# A nanobody against a mannose-specific PTS IIB component

A surface made largely of loops offers a binder exposed backbone groups that need hydrogen-bond partners, with charged and nonpolar side chains scattered among them. The problem is to satisfy all three at once. Here that surface belongs to the PTS system mannose-specific IIB component from Chloroflexota, and the binder is a nanobody.

Target sequence: MSVMHVRMDNRLIHGQILVSWNSHYKIDHLIVTNDKVANDPLQITLLKAVTPIGAKVSVLTVEDCVKYCLSPEAEKENIFVIAKMPEDGLELVERGLSIPVLNLGNQAFVRNSKKLSNTVFLTEDGVKALKKIHEKGIKITCRMMPTDAEGEFWPTIEKTFPEWTK

Starting nanobody: QVQLQESGGGLVQSGGSLRLSCAASRNISSFIFMGWYRQAPGNQRELVASIINSGRTNYVDSVKGRFTISRDIAENTVYLQMNSLNPEDTAVYYCKGNNVDGGRFLRYWGKGTQVTVSS

In silico complex, binder last:
Amino acid sequence: MSVMHVRMDNRLIHGQILVSWNSHYKIDHLIVTNDKVANDPLQITLLKAVTPIGAKVSVLTVEDCVKYCLSPEAEKENIFVIAKMPEDGLELVERGLSIPVLNLGNQAFVRNSKKLSNTVFLTEDGVKALKKIHEKGIKITCRMMPTDAEGEFWPTIEKTFPEWTK
Amino acid sequence: QVQLQESGGGLVQSGGSLRLSCAASRNISSFIFMGWYRQAPGNQRELVASIINSGRTNYVDSVKGRFTISRDIAENTVYLQMNSLNPEDTAVYYCKGNNVDGGRFLRYWGKGTQVTVSS
């Protein structure tokens, strides 16, 4: 398996953040994964056009992302995965992606979300997905930049949303 | 520099069992991922089973219920217990480890051990 990092960021590609992660890792292949995005040709075209690094870019359903990452072709690539939301991160793991850490990145405000931090708002479904990720023994970080602390963030999530983690 | 060395391969009859070992020259707890791969003649190398640093395991469908990956951190060793072997499991089995060192994503492969399952 050649996936270096999985980031959950609902902006998908944000230039300054991605350039920083590319400086930290050498990214050969950027995979954006979310089922709705992967079925929207306009979003695919825009994502490929705005990517500020020289990596190959794919926009895949979650199922196809995992299938590719487990394929022999993927073994020679340094793969960075961007999922849109925590539910996508859970599905990646449930479909067999073997990654020890999922990074909770930007999650913008939406209806029925609550604030975790200035850049992270979570819905009940998002928090329940993060709980399931945690219960599978996968570390959850909350890092915008590669220099941010790598500590387990689940205790903070649980404390912030006690009604949604029961 | 990390060296991985596989052992435990051999010839076994269909329905039999083998246990592969992958000894690491350095502490395996530093690996974010360790896995067993196999390559049959004329095929590409494929992932078979994996274990991450938390102890969580994953398997490809063709080996679920028959193969078990495990590790012994004190012995710096990862194992593959292979039960109910059939001739289609015949392949060279490779151990792989990944870590991040100084911001670099590093890959370490063993040299492989042959498993042959006779009908």

Residues are numbered sequentially along each chain, not by an antibody scheme. Every structure and binding effect described here is a computational prediction, not a measurement. Each variant is built on the current lead, the best design so far, and compared with it.

## The target's first residues and the loops facing CDR2

The nanobody's Phe105, in CDR3, rests against the target's Ser2 and Met4. Would valine in place of Phe105 hurt the nanobody's grip?

Result: Yes, predicted binding weakens sharply. No reliable pose emerges, so there are no new contacts to read. Valine is nonpolar too, but may be too short to cover Met4.

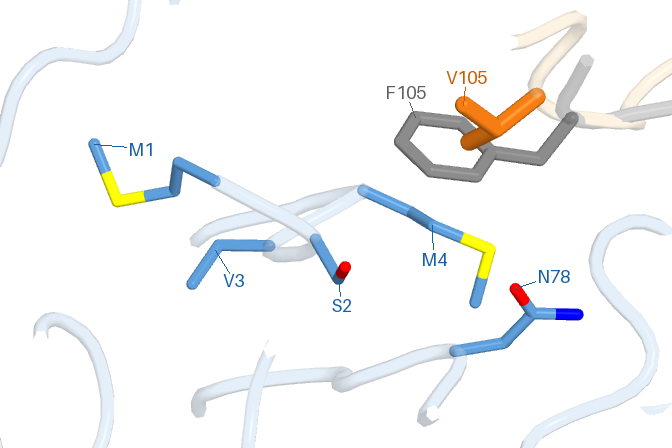
Valine in place of Phe105 near the target's Ser2 and Met4, with the old side chain gray, the new one orange and target residues blue. Here and below, any dashes link polar atoms that lie close in one sampled model; the text counts only contacts that most of the models share.

Ser54, in CDR2, hydrogen-bonds to the backbone of the target's Gly137. Does tyrosine in place of Ser54 leave binding unchanged?

Result: No, computed binding falls steeply, and the complex cannot be modelled with confidence. Serine's hydroxyl sits close to its own main chain, and a bulky ring probably cannot fit the same spot.

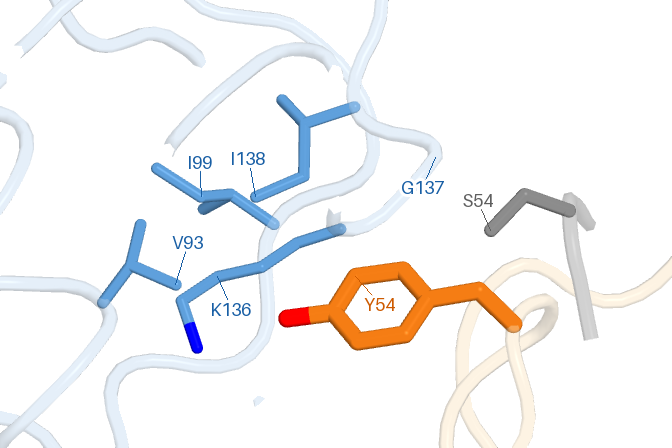
Tyrosine in place of Ser54, with the target's Lys136, Gly137 and Ile138.

The next variant has arginine in place of Asn53, glutamine in place of Arg56 and glutamine in place of Lys96. Asn53 grazes the target's Pro100, while Arg56 lies against Ile138 and the like-charged Lys136. Lys96, in CDR3, hydrogen-bonds to the target's Met1 backbone and forms a salt bridge with Glu75. Is binding up, down or flat?

Result: Far down in the prediction, with no dependable pose. Neutral glutamine cannot form the salt bridge, a plausible cost, but no swap can be blamed individually.

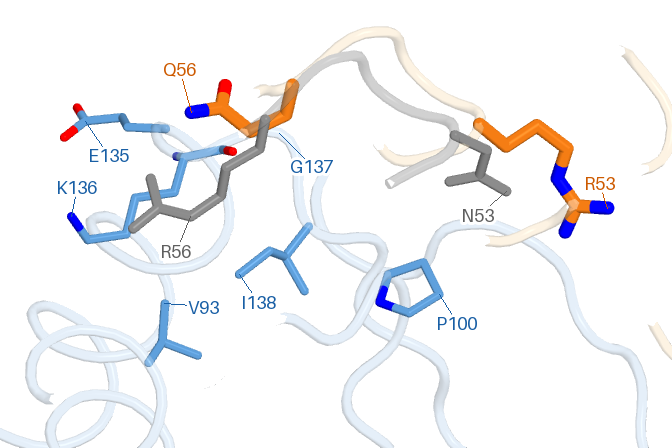
Glutamine in place of Arg56 and arginine in place of Asn53, with the target's Pro100, Lys136 and Ile138.

Asn58, in CDR2, touches the target's Gly96 and hydrogen-bonds to its Ser98. What does threonine in place of Asn58 do to the strength of the complex?

Result: It weakens the modelled complex greatly and leaves the pose uncertain. Threonine is polar, but its shorter, branched side chain may not meet this loop as the amide does.

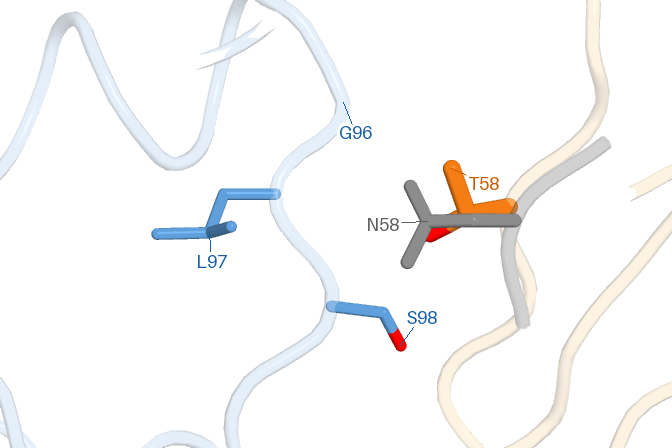
Threonine in place of Asn58, beside the target's Gly96, Leu97 and Ser98.

## CDR3 and the CDR2 contacts around Gly96 and Pro100

Is binding preserved with glycine in place of Phe105, the ring lying against the target's Ser2 and Met4?

Result: No, it is predicted to be much reduced, again without a trustworthy pose. Glycine leaves nothing to cover Met4 and may also loosen CDR3.

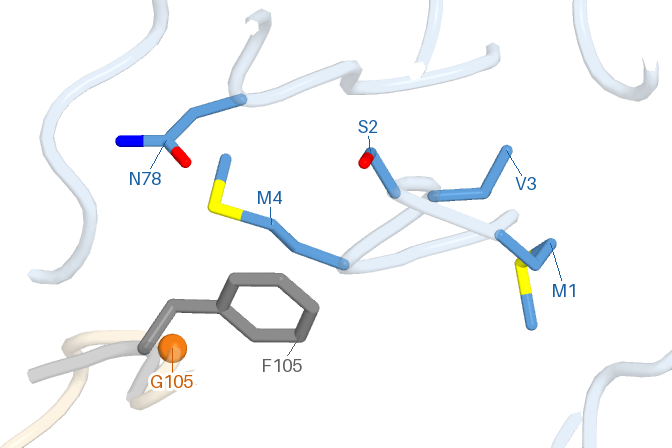
Glycine in place of Phe105, laid onto the earlier design's pose, near the target's Ser2 and Met4.

Asp101, in CDR3, makes no lasting contact with the target. Would serine in place of Asp101 hurt the grip?

Result: No, predicted binding improves greatly, and this variant becomes the current lead. Serine makes no lasting contact either, so contacts do not explain the gain. Shedding a negative charge might suit a site bearing Glu73, Glu75 and Glu77, or the loop might settle more easily.

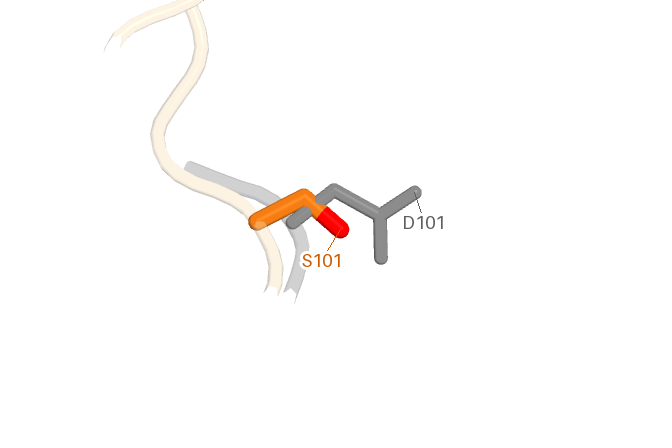
Serine in place of Asp101, with no target residue close enough to be drawn.

In this lead, Asn58 sits against the target's Gly96. Does glutamine in place of Asn58 leave binding unchanged?

Result: No, computed binding drops a long way. Glutamine still touches Gly96, but the nanobody's Ile52 loses contact with the target's Ile99. The longer side chain may nudge CDR2 out of position. Taken with threonine, this suggests that exact shape matters more here than polarity alone.

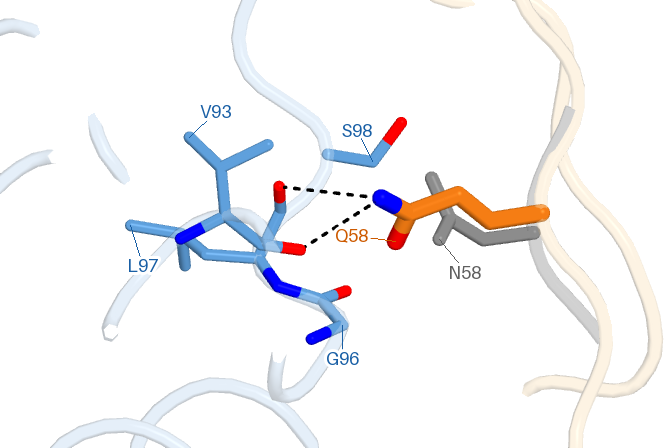
Glutamine in place of Asn58, with the target's Val93, Gly96 and Ser98.

Asn53 only brushes the target's Pro100. With glutamate in place of Asn53, is binding up, down or flat?

Result: Essentially flat in the prediction, so the lead keeps asparagine. Glutamate brushes Pro100 just as lightly, and its charge probably stays in the solvent.

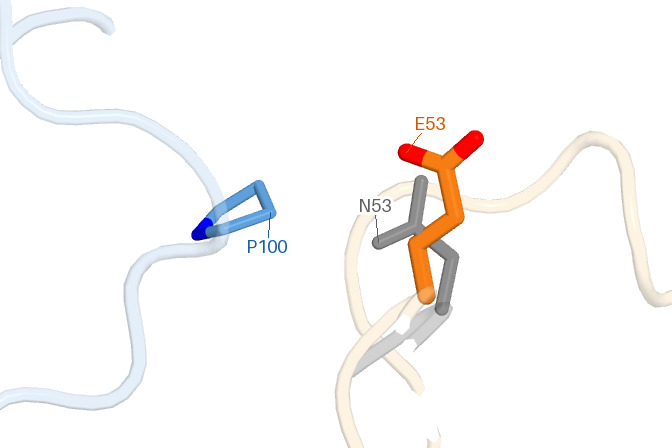
Glutamate in place of Asn53, near the target's Pro100.

## Around the target's Ser2 and Met4

Phe105 still lies against the target's Ser2 and Met4. What does tyrosine in place of Phe105 do to the strength of the complex?

Result: It weakens the modelled complex. Tyrosine keeps both contacts and adds a hydrogen bond to the target's Met1 backbone. That bond may not repay the cost of stripping water from the hydroxyl and making room for it.

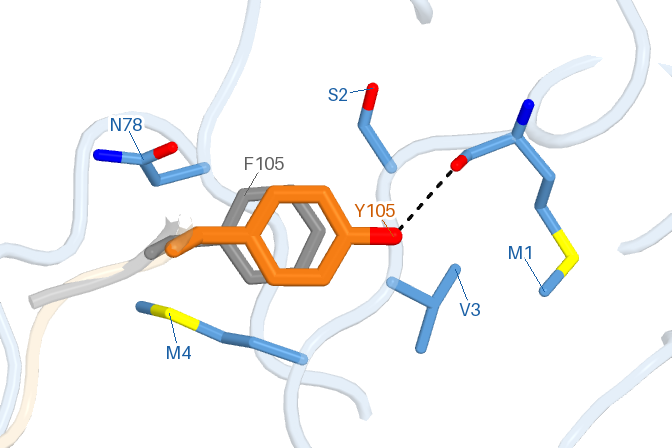
Tyrosine in place of Phe105, with the target's Met1, Ser2 and Met4.

In CDR1, Ile32 touches the target's Pro100, and Phe33 its Met1 and Ser98. Is binding preserved with glutamate in place of Ile32, tyrosine in place of Phe33 and proline in place of Phe105, the partner of Ser2 and Met4?

Result: No, a large loss is predicted. Glu32 still meets Pro100, Tyr33 keeps only Met1, and Pro105 touches Met4 and Tyr25. The nanobody's Asn58 shifts from the target's Gly96 to Ser98, and its Gly103 backbone gains a hydrogen bond to His24. Meanwhile Ile52 loses the target's Ser98, and Arg107 loses its bond to Ser2. Proline could be reshaping CDR3, but the swaps cannot be judged separately.

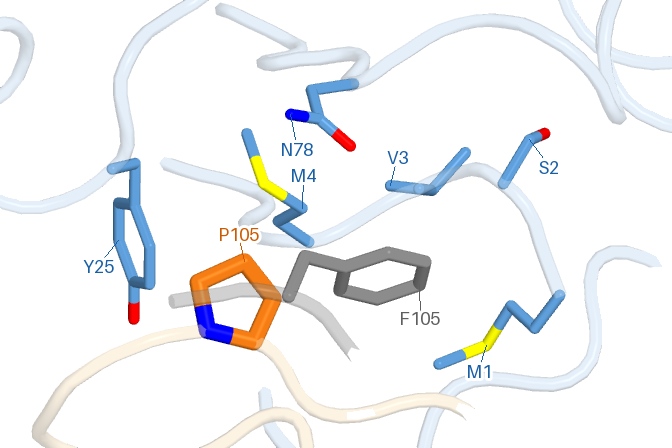
Proline in place of Phe105, with the target's Ser2, Met4 and Tyr25.

Would leucine in place of Phe105, at that same Ser2 and Met4 patch of the target, hurt the grip?

Result: No, predicted binding improves, and leucine joins Ser101 in the current lead. It touches the same residues as phenylalanine, so the difference is probably one of fit. Leucine reaches farther than valine or glycine, lacks tyrosine's hydroxyl and may nestle against methionine better than a flat ring does.

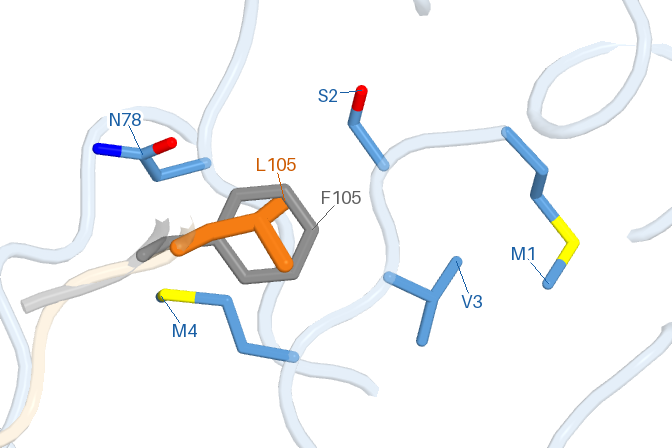
Leucine in place of Phe105, with the target's Ser2 and Met4.

## The Glu75 region and the surfaces facing CDR1 and CDR2

This variant has asparagine in place of Arg56, glutamate in place of Asn98 and lysine in place of Arg107. Arg56 lies against the target's Lys136 and Ile138. In CDR3, Asn98 hydrogen-bonds to the target's Met1 backbone, and Arg107 to Ser2, Asn78 and the backbones of Glu75 and Glu77. Do these swaps leave binding unchanged?

Result: No, computed binding goes far down. Asn56 hardly reaches Lys136, and Glu98 gives up the Met1 bond while bringing a negative charge near Glu75. Lys107 holds Ser2 and Glu75 but loses Glu77 and Asn78, probably because its amine cannot span what arginine's broad guanidinium does. Any of these changes could contribute.

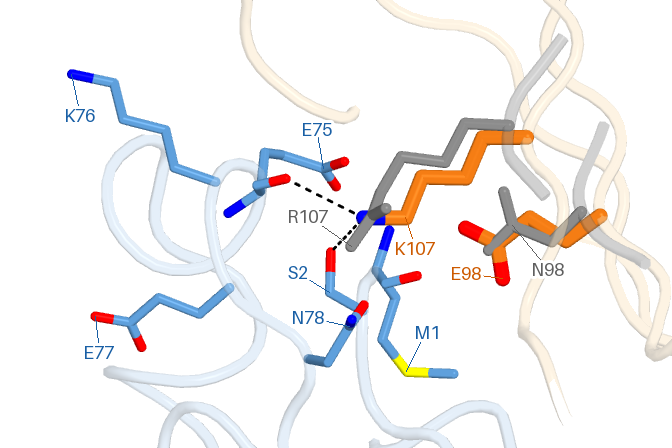
Lysine in place of Arg107 and glutamate in place of Asn98, with the target's Met1, Ser2, Glu75, Glu77 and Asn78.

Ser30, in CDR1, has no stable contact, and Ile32 now just skims the target's Pro100. Arg56 touches Ile138 and holds its positive charge close to Lys136. With isoleucine in place of Ser30, serine in place of Ile32 and tyrosine in place of Arg56, is binding up, down or flat?

Result: Up in the prediction, and all three swaps enter the current lead. Ile30 makes no stable contact, Ser32 settles against Pro100, and Tyr56 lies on Val93 and Lys136. The nanobody's Lys96 also gains a hydrogen bond to the target's Ser2. Tyrosine may help by removing repulsion while covering nonpolar surface, which the smaller glutamine and asparagine would do less well. However, position 56 is never changed alone, so the credit stays shared.

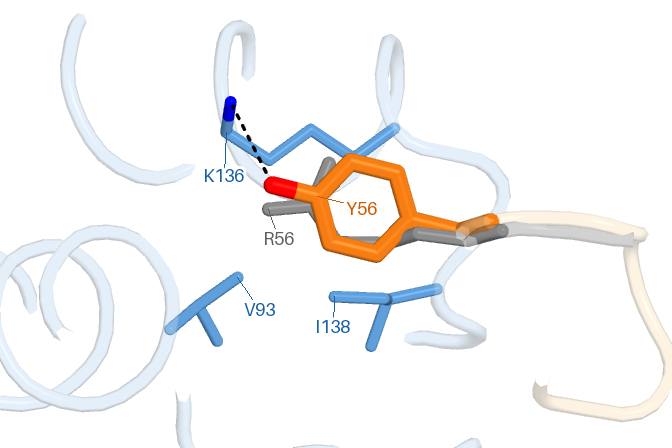
Tyrosine in place of Arg56, with the target's Val93, Lys136 and Ile138.

Ser54 sits against the target's Gly137 and hydrogen-bonds to its backbone. What does tryptophan in place of Ser54 do to the strength of the complex?

Result: It weakens the modelled complex severely, and the pose shifts. Tryptophan leaves Gly137 for Val93, Leu97, Lys136 and Ile138. The nanobody's Ser32 gains hydrogen bonds to the target's Ser98, and Ile52 reaches Gly96. But Phe33 loses Ser98, and in the framework Tyr37 loses its Met1 bond and Gln44 leaves Pro72. The ring apparently finds room only by displacing the nanobody, consistent with the tyrosine result here.

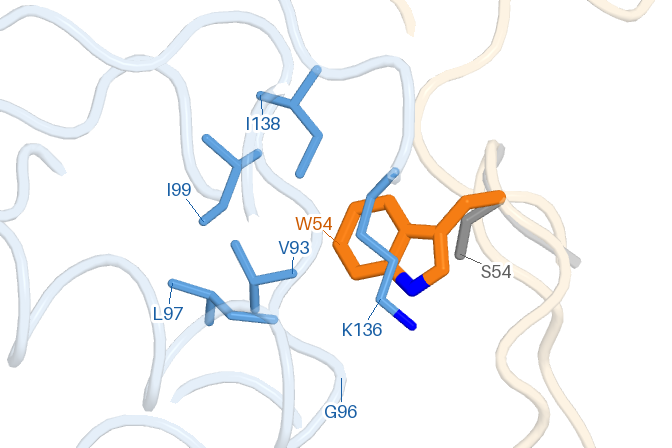
Tryptophan in place of Ser54, with the old binder laid onto the new pose and the target's Val93, Leu97, Lys136 and Ile138.

Ser50, in CDR2, hydrogen-bonds to the target's Ser98. Is binding preserved with tyrosine in place of Ser50?

Result: No, predicted binding is greatly reduced, and the nanobody docks differently. Tyrosine touches the target's Leu70 and hydrogen-bonds to the Arg95 backbone instead. The original arrangement probably has no space for a ring.

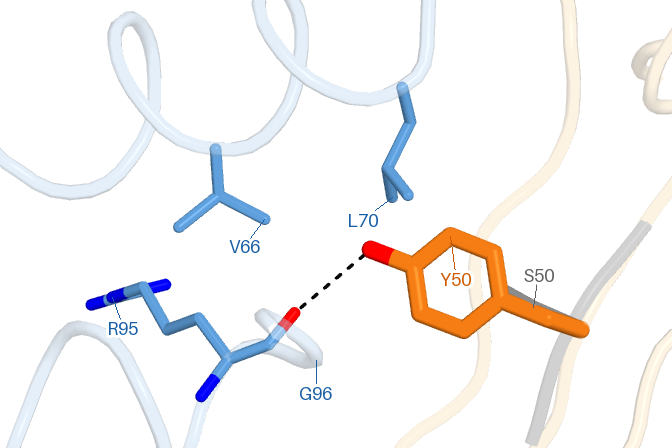
Tyrosine in place of Ser50, with the old binder laid onto the new pose and the target's Leu70 and Arg95.

## What this target asks of a binder

The best design carries Ile30, Ser32, Tyr56, Ser101 and Leu105. It is predicted to bind far better than the starting nanobody, through a confidently modelled interface.

Final nanobody: QVQLQESGGGLVQSGGSLRLSCAASRNISIFSFMGWYRQAPGNQRELVASIINSGYTNYVDSVKGRFTISRDIAENTVYLQMNSLNPEDTAVYYCKGNNVSGGRLLRYWGKGTQVTVSS

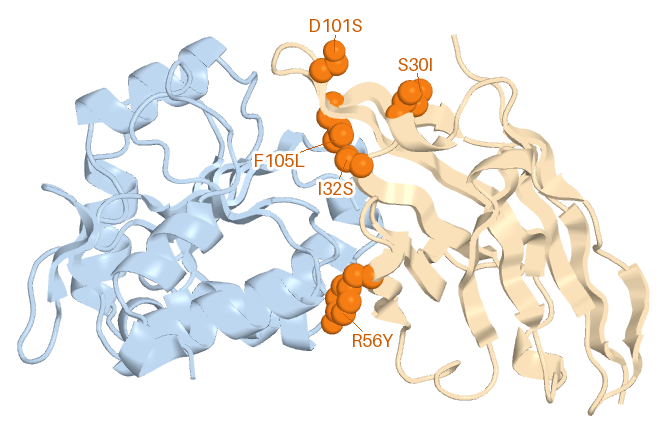
The final complex, with the target pale blue, the nanobody pale orange and the side chains that differ from the start as orange spheres.

Around the target's Met1, Ser2 and Glu75, the predictions favor a polar network from the nanobody's Tyr37, Lys96, Asn98 and Arg107, although none of these is tested alone. Beside it, Met4 appears to want a nonpolar partner with enough reach at position 105, leucine being the best tried. Serine is favored over aspartate at 101, despite making no steady contact.

Along the target's Gly96 to Pro100 stretch and at Gly137, the predictions favor compact polar side chains: Ser50, Ser54 and Asn58, with Phe33 and Ile52 supplying nonpolar contact. Tyrosine at 56 appears to suit Val93 and Lys136, while position 53 tolerates glutamate.

They disfavor rings at 50 or 54, threonine or glutamine at 58, short or hydroxyl-bearing side chains at 105 and, more tentatively, negative charge near the target's Glu75. A new contact seems worthwhile only when the existing ones stay undisturbed.